Side-chain preferences of a minibinder for a bacterial HEPN domain protein

A proline set within a helix is the most distinctive residue of the site studied here, on a bacterial HEPN domain protein. Around it lie loops bearing aromatic and acidic side chains, and a second helix with exposed leucines. The binder is a helical miniprotein of 94 residues. All structures and outcomes described here are computed predictions, and none comes from experiment.

Target sequence: MQMHDAWLKKAHSDLLIAKKLFDLNELDLFDGAAYHTQQCAEKAFKSYLAYKKQNIEKTHNLVLLVKLCSQYDAEFESLLNISAILNPYSIKFRYPDDVMVPEKSDLKEAIDSAEVIFKFIKKKISEFNTGQGSIFRKL

Starting binder sequence: MSKVQKEVEKYEKEQKEVIKEFKELVATGDYSDEVISSLSSILDKPYDEYFEVKANKSDDDDDDDADELLDVLDEFITAVDNAIFYLRRLRRRQ

Computed backbone of the complex, before any changes:
């Protein structure tokens, strides 16, 4: 399994966890579900950077990651707004100042945003496998 | 102190001021468009500096000054980005 595939599988796992926690509809689980939406997006962006053979950035800032990915493909700029929505669900800002627990509608928005990011990146990696047929791919 | 270390200390100090200002804005309920726009304007130069430092960084893994500056810029940018988001969410819920 290539490194980018490993990142993308972990991103998909985070998305599934967030969806399952949301389906339980327990307010005490909403913080955890929101965290996993941010983790899905972060790992998906890092999957793309690994696919481009770049050193994996240590950052957890999704807006920074979008800007890094945009250096390779300007279409990533379309993800700025939804990445900003997910950004505060990183662990750094949830403790000790997490008085802004997401409401159900916020969590639904977060899950939808994470899924958009995940599918966008999965498609970009799949386009490489089908759109760059050359003799170098056999090596 | 090197120029890089002066920049690191500057952003560490500015980050503490952003967090303090954010807490004050939350406590006073001041979520106006003008306040949020003022915070947004803080990010222009730090984003440019982050990408400039990254583009000029040696491929040597031992470029500790550049790594430290990137870490501090990342922390500062993240603090401001998240403050803006929280203020916008609080305003939306008024």
């Amino acid at each position: 399994m290539q490194m980018h595939d490993a990142w993308l599988k972990k991103a998909h796992s985070d998305l599934l966890i967030a969806k399952k926690l949301f389906d339980l509809n327990e307010l005490d689980l909403f913080d955890g579900a929101a965290y996993h939406t941010q983790q899905c997006a972060e790992k998906a962006f890092k999957s793309y950077l690994a696919y481009k053979k770049q050193n994996i950035e240590k950052t957890h800032n999704l807006v920074l990651l979008v800007k890094l990915c945009s250096q390779y493909d300007a279409e990533f700029e379309s993800l700025l707004n939804i990445s900003a929505i997910l950004n505060p669900y990183s662990i750094k800002f949830r403790y000790p100042d997490d008085v802004m627990v997401p409401e159900k509608s916020d969590l639904k928005e977060a899950i939808d945003s994470a899924e958009v990011i995940f599918k966008f990146i999965k498609k970009k990696i799949s386009e490489f496998n089908t759109g760059q047929g050359s003799i170098f791919r056999k090596l | 102190m090197s120029k890089v270390q002066k920049e690191v200390e500057k952003y560490e100090k500015e980050q503490k001021e952003v967090i303090k200002e954010f807490k004050e804005l939350v406590a006073t309920g001041d979520y106006s468009d003008e306040v949020i726009s003022s915070l947004s304007s803080i990010l222009d130069k730090p984003y440019d500096e982050y990408f400039e430092v990254k583009a000029n960084k040696s491929d040597d893994d031992d470029d500790d000054d550049a790594d430290e500056l990137l870490d501090v810029l990342d922390e500062f940018i993240t603090a401001v980005d998240n403050a803006i988001f929280y203020l916008r969410r609080l305003r939306r819920r008024q």

In the starting model, the binder's third helix runs from target T59 and N61, past the proline, P88, to the acidic E103 and D106. Its second helix lies against target L64, K67 and L68. Each design mutates the best design so far and is compared with it.

Design 1. For N82→I, the predicted binding outlook is neutral. In the binder's third helix, asparagine rests against target P88 and F93, and isoleucine keeps both while reaching N87 and Y95. A nonpolar side chain is a reasonable match for these rings, but the wider contact brings no clear gain, and the starting design is kept.

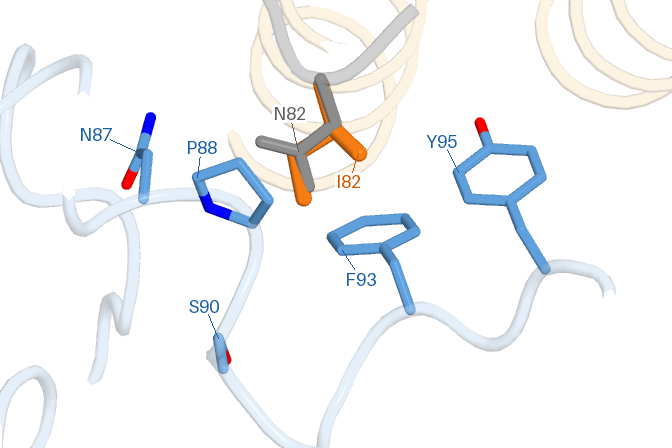
N82→I beside target N87, P88, F93 and Y95, with the old side chain gray, the new one orange and the target's residues blue. The close-ups each come from a single predicted structure, whose polar contacts are dashed; the text counts only contacts that most of the models share.

Design 2. The D81→A + Y86→V + R92→M + R93→Y variant is predicted to bind far worse. Previously, binder D81 hydrogen-bonds to target N61, binder Y86 covers target P88 and M100, and both arginines pair with target D106. The variant cannot be placed reliably on the target. Stripping so many polar interactions from the third helix is a plausible cause, though no single mutation can be blamed, and all are dropped.

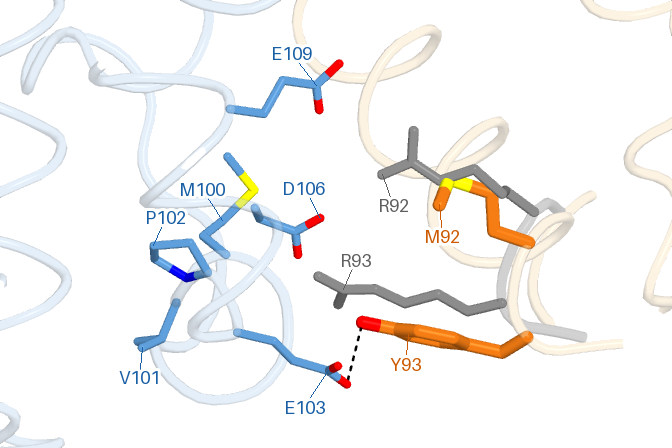
R93→Y and R92→M near target M100, E103 and D106.

Design 3. The D74→Y change seems, in the model, to hurt greatly. The aspartate, in the third helix, hydrogen-bonds to target T59 and touches L64. With tyrosine there is no dependable model of the complex, perhaps because a bulky ring cannot fit where a short carboxylate accepts that bond. Aspartate stays.

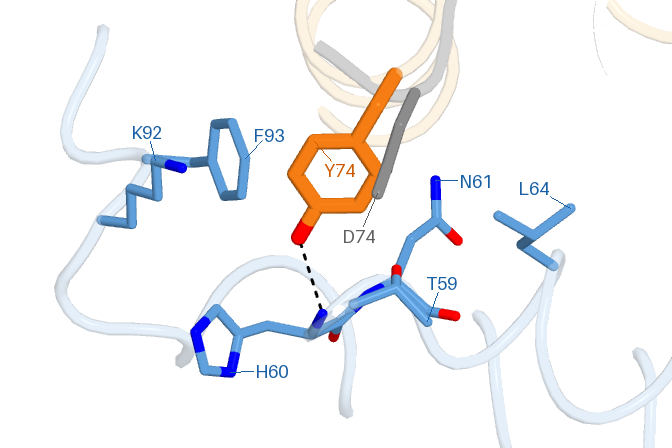
D74→Y among target T59, H60, N61 and L64.

Design 4. The sequence containing L25→H + P46→A + I77→L + R89→M is expected to bind about as tightly as before. Binder positions 25 and 46 make no lasting contact, and 77 only grazes target N61. Methionine 89 stays against target M100 but gives up the arginine's hydrogen bond to target Y89 and salt bridge to D106. Binder D81 loses its bond to target N61, while binder V26 finds target V99. These losses may be minor or offset, and the set is not adopted.

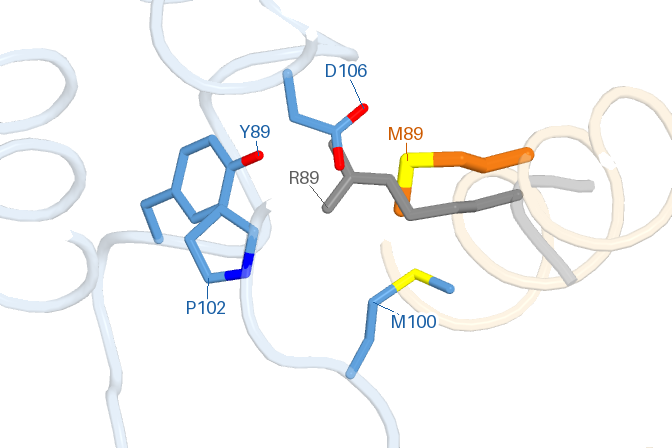
R89→M near target Y89, M100 and D106.

Design 5. With R93→M, the predicted association deteriorates. Near the end of the third helix, arginine lies against target M100 and forms salt bridges with E103 and D106, whereas methionine merely brushes E103. This acidic patch appears to favor a positive partner, so arginine is retained.

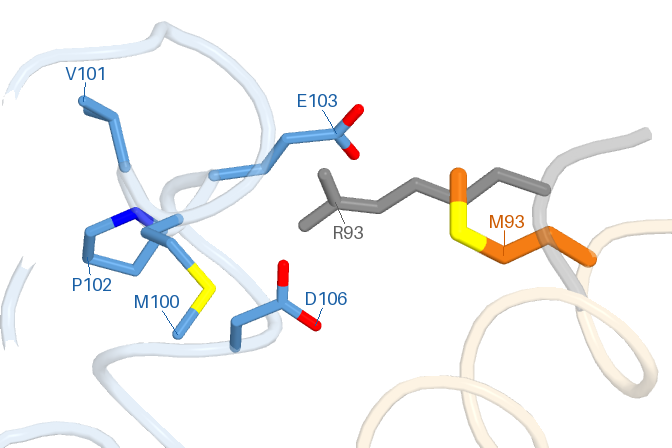
R93→M near target M100, E103 and D106.

Design 6. For Y86→L, the predicted binding outlook is positive. Tyrosine, in the third helix, contacts target P88 and M100, and leucine adds Y95 and V99. Binder F22 also reaches target V99, and binder R89 gains hydrogen bonds to the backbone of target V99 and M100. The smaller, wholly nonpolar side chain probably lets this stretch of the target settle closer. This becomes the best design so far.

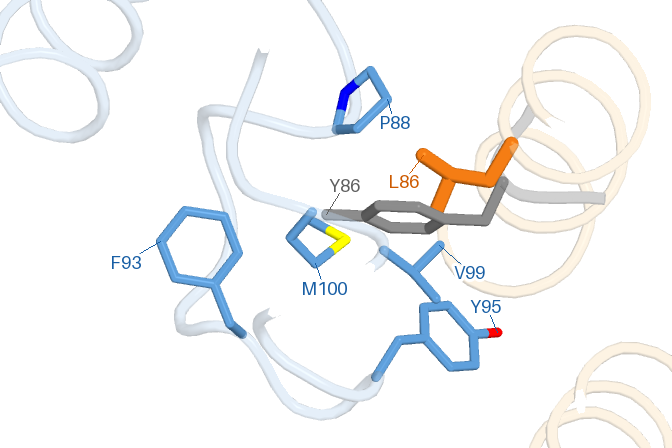
Y86→L among target P88, Y95, V99 and M100.

Design 7. The F22→W + Y50→W + F85→W + R93→K variant is predicted to bind much worse. In the first helix, tryptophan 22 loses the phenylalanine's contacts with target Y95 and V99. However, tryptophan 50 extends from target L64 to E57 and L68, tryptophan 85 hydrogen-bonds to the backbone of target I85, and lysine 93 preserves the salt bridges. The larger rings may disturb the fit, but their effects cannot be separated, and the set is discarded.

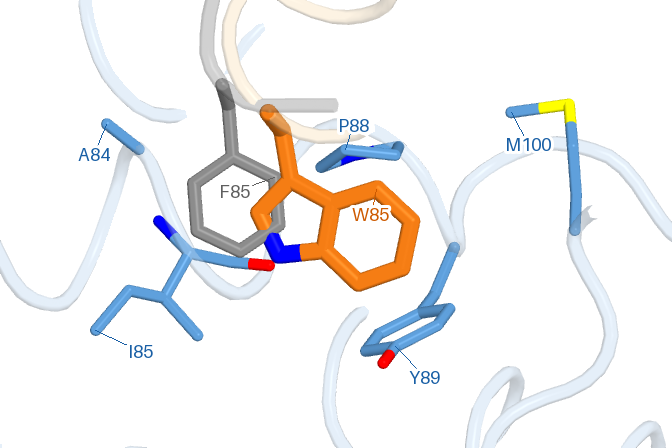
F85→W beside target A84, I85 and P88.

Design 8. The I42→R + S58→E + N82→I + L90→W change seems to help predicted binding. Binder positions 42 and 58 stay out of contact. Isoleucine 82 trades a hydrogen bond to target N87 for packing across N87, P88, F93 and Y95, and tryptophan 90 rests against target V99, which leucine only skims. Broader nonpolar coverage may explain the gain, but N82→I alone was neutral in the starting design, so credit belongs to the set. All these mutations join Y86→L in the best design so far.

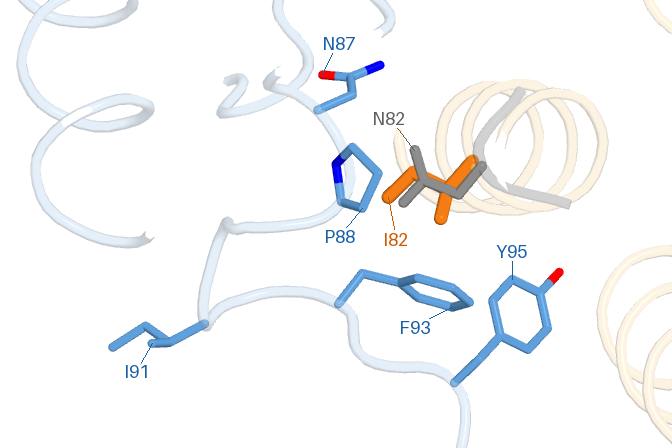
N82→I among target N87, P88, I91, F93 and Y95.

Design 9. The sequence containing F51→K + K54→R + E68→A + A79→V is expected to bind far more loosely. In the second helix, phenylalanine 51 spans target L64, K67, L68 and Q71, while lysine only glances off Q71. Arginine 54 keeps the salt bridge to target E57, and binder position 68 makes no contact. Valine 79 loses the alanine's backbone hydrogen bond to target Y95. The changes at 51 and 79 are both plausible causes, and nothing is carried forward.

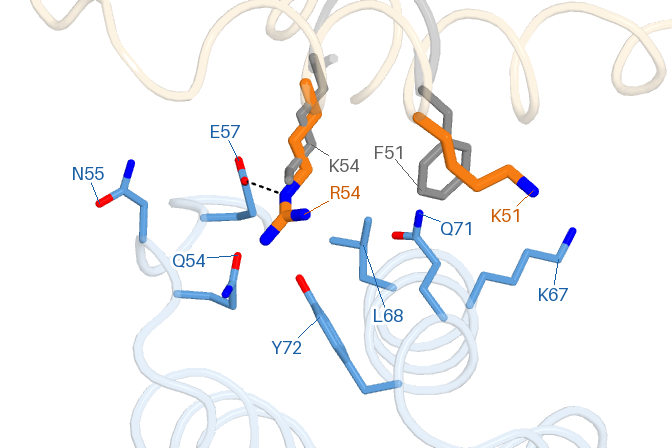
K54→R and F51→K near target E57, K67, L68 and Q71.

Design 10. With A83→K, the modelled association deteriorates sharply. Alanine, in the third helix, sits against target Y95. Lysine instead forms a salt bridge with target D98, while binder I19 and F22 lose contact with target Y95, and I19 with target F93 too. The ion pair seems poor compensation for unseating these rings, and alanine stays.

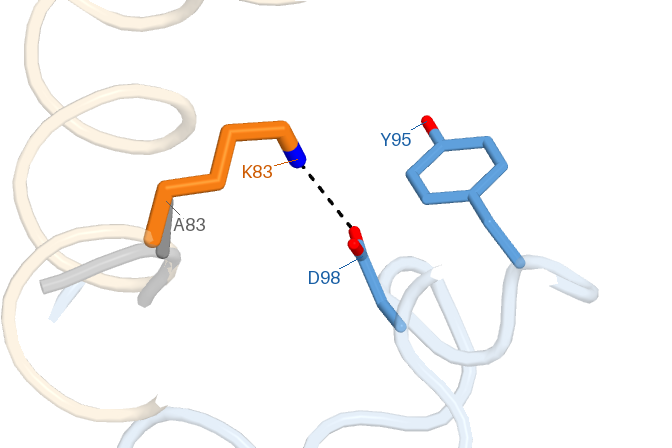
A83→K beside target Y95 and D98.

Design 11. For E7→K, the predicted binding outlook is neutral. Neither side chain at this first-helix position makes lasting contact with the target, which probably explains why reversing the charge matters so little. The mutation is not taken up.

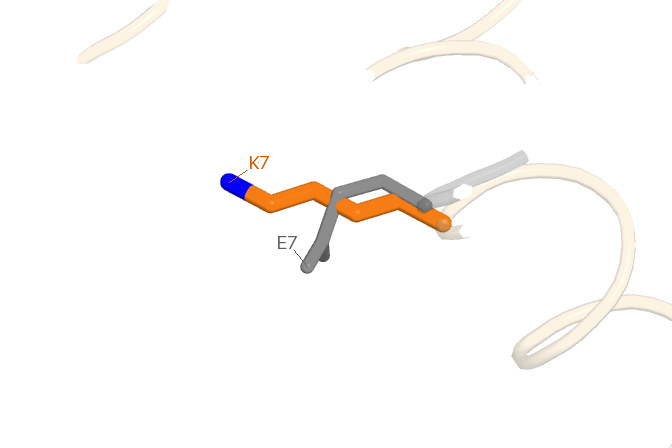
E7→K, with no target residue close enough to be drawn.

Design 12. The F85→L variant is predicted to bind worse. Both side chains reach target I85 and P88 from the third helix, so the direct contacts do not explain the decline. Elsewhere, binder T78 leaves target F93 and binder R89 loses its salt bridge to target D106, suggesting that the flat ring helps position the helix. Phenylalanine is kept.

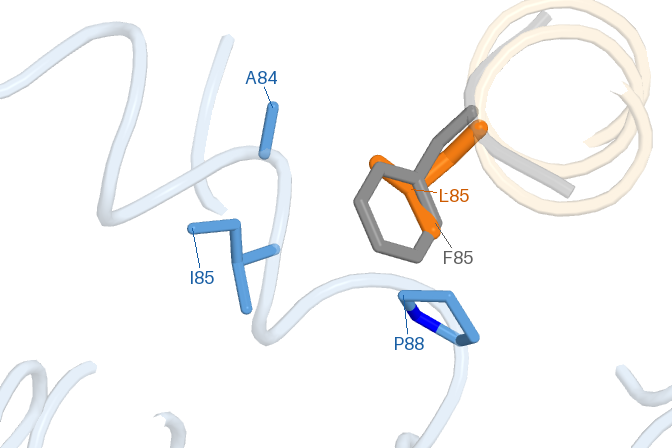
F85→L beside target A84, I85 and P88.

Design 13. The F51→W change seems, in the model, to hurt severely. Tryptophan retains the phenylalanine's contacts with target K67 and L68 but loses L64 and Q71. The larger ring presumably cannot lie the same way against the target helix, and it is rejected.

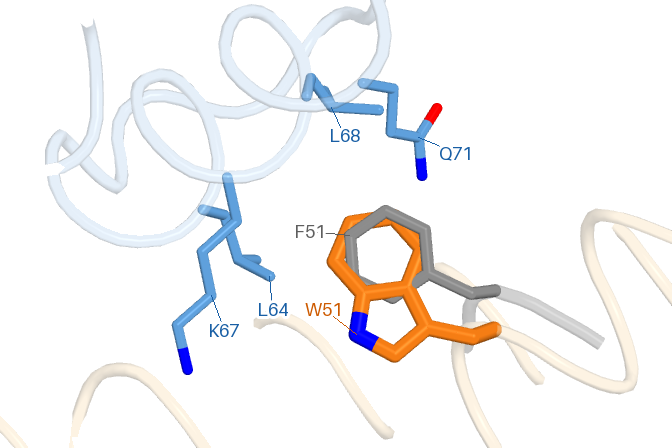
F51→W against target L64, K67, L68 and Q71.

Design 14. The sequence containing A83→I is expected to bind more loosely. Isoleucine loses the alanine's contact with target Y95. Binder A79 also loses its backbone hydrogen bond to that tyrosine, and binder I19 parts from target F93. Since both a charged and a nonpolar replacement displace these contacts, size is the likely problem, and alanine remains.

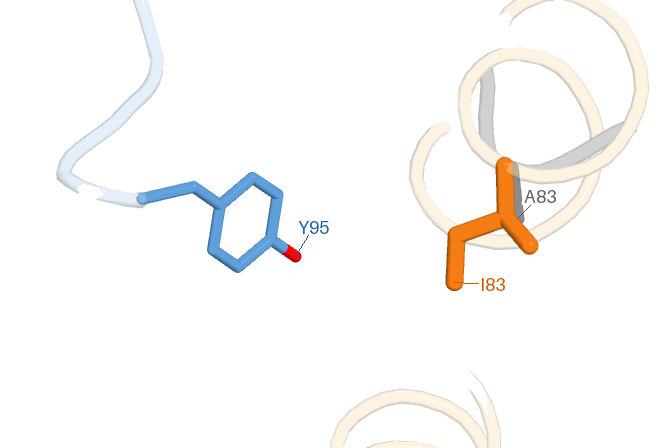
A83→I beside target Y95.

Design 15. With I19→V + F51→Y + A83→L + F85→L, the predicted association deteriorates greatly. The original residues engage target F93 and Y95 (from binder 19), the L64 to Q71 surface (from 51), Y95 (from 83), and I85 and P88 (from 85). The variant has no trustworthy placement, so its contacts are unknown. Enlarging 83 and introducing leucine at 85 were each unfavorable alone and may contribute here. The set is dropped.

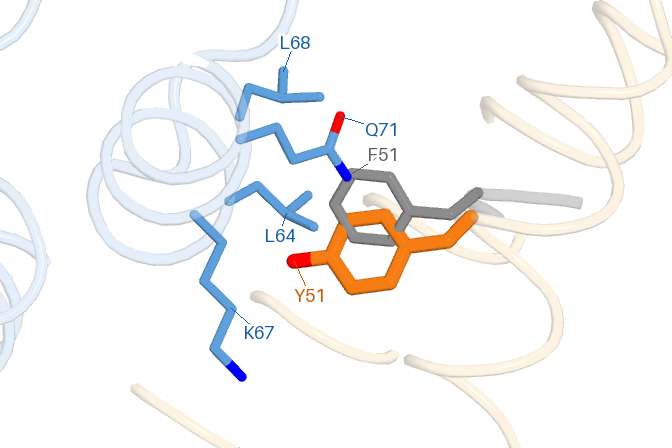
F51→Y near target L64, K67, L68 and Q71.

Design 16. For F51→D, the predicted binding outlook is strongly negative. Aspartate keeps none of the phenylalanine's contacts and forms no salt bridge with nearby target K67. A short, charged side chain is probably a poor cover for target L64 and L68, so phenylalanine stays.

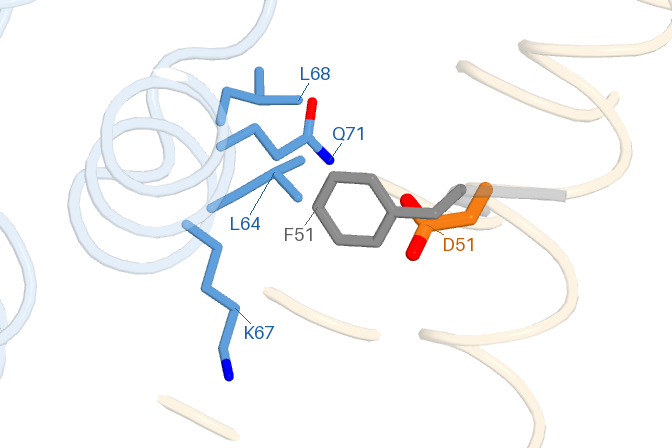
F51→D near target L64, K67, L68 and Q71.

Design 17. The L86→I variant is predicted to bind far worse. Leucine touches target P88, Y95, V99 and M100, but its isomer keeps only M100. Binder I19 and A79 also lose target F93, and binder A83 loses target Y95. Isoleucine branches closer to the backbone, so shape appears to matter here beyond hydrophobicity. Leucine is retained.

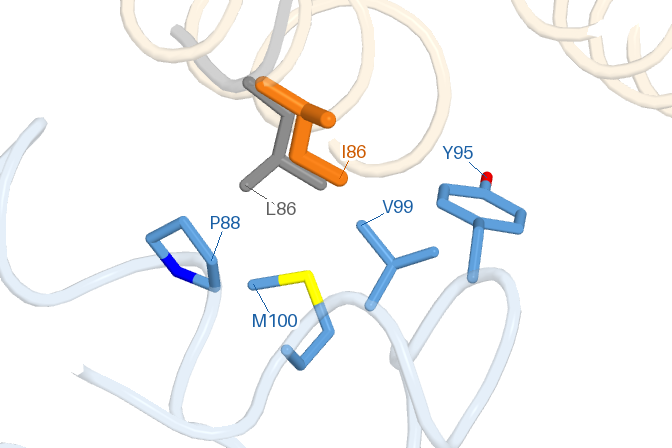
L86→I among target P88, Y95, V99 and M100.

Design 18. The Y50→R change seems to hurt predicted binding greatly. Tyrosine, in the second helix, hydrogen-bonds to target E57 and leans on L64. Arginine could in principle pair with the glutamate, but no convincing complex emerges. The position may need a ring against the leucine, and tyrosine is kept.

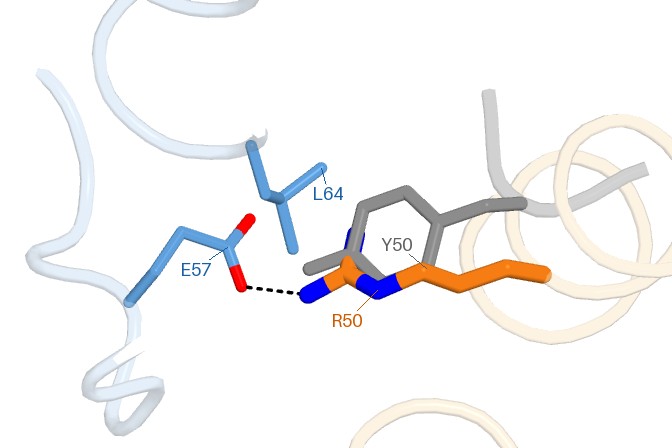
Y50→R near target E57 and L64.

The best design overall is design 8, which carries I42→R + S58→E + N82→I + Y86→L + L90→W. It is predicted to bind far better than the starting design, with a confidently modelled interface.

Final binder sequence: MSKVQKEVEKYEKEQKEVIKEFKELVATGDYSDEVISSLSSRLDKPYDEYFEVKANKEDDDDDDDADELLDVLDEFITAVDIAIFLLRRWRRRQ

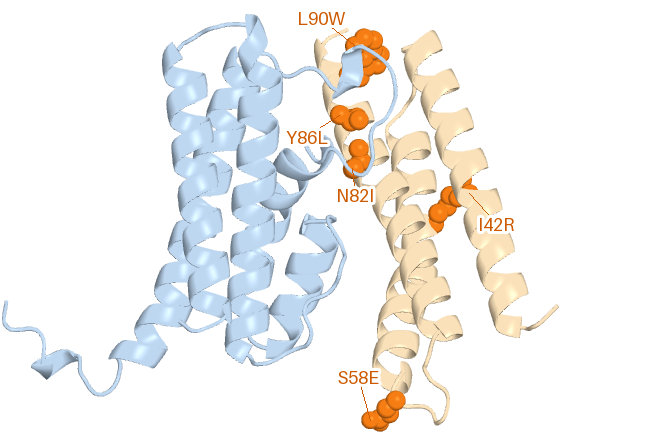
The whole final complex, with the target pale blue, the binder pale orange and the side chains that differ from the start as orange spheres.

The predictions favor a closely fitted nonpolar surface around target P88, F93, Y95 and V99. On the binder, this means leucine at 86, a small alanine at 83 and phenylalanine at 85, supported by I19, F22 and A79. Isoleucine at 82 and tryptophan at 90 suit the same surface, although their benefit appears only as part of a set. Against the target helix bearing L64 and L68, the models prefer phenylalanine at binder 51 and tyrosine at 50.

Polar residues complete the interface. The predictions favor keeping aspartate at binder 74 for target T59 and a positive side chain at binder 93 for target E103 and D106, while binder R89 appears more replaceable. They argue against bulk at binder 74 or 83, isoleucine at 86, leucine at 85, tryptophan or charge at 51, and arginine at 50.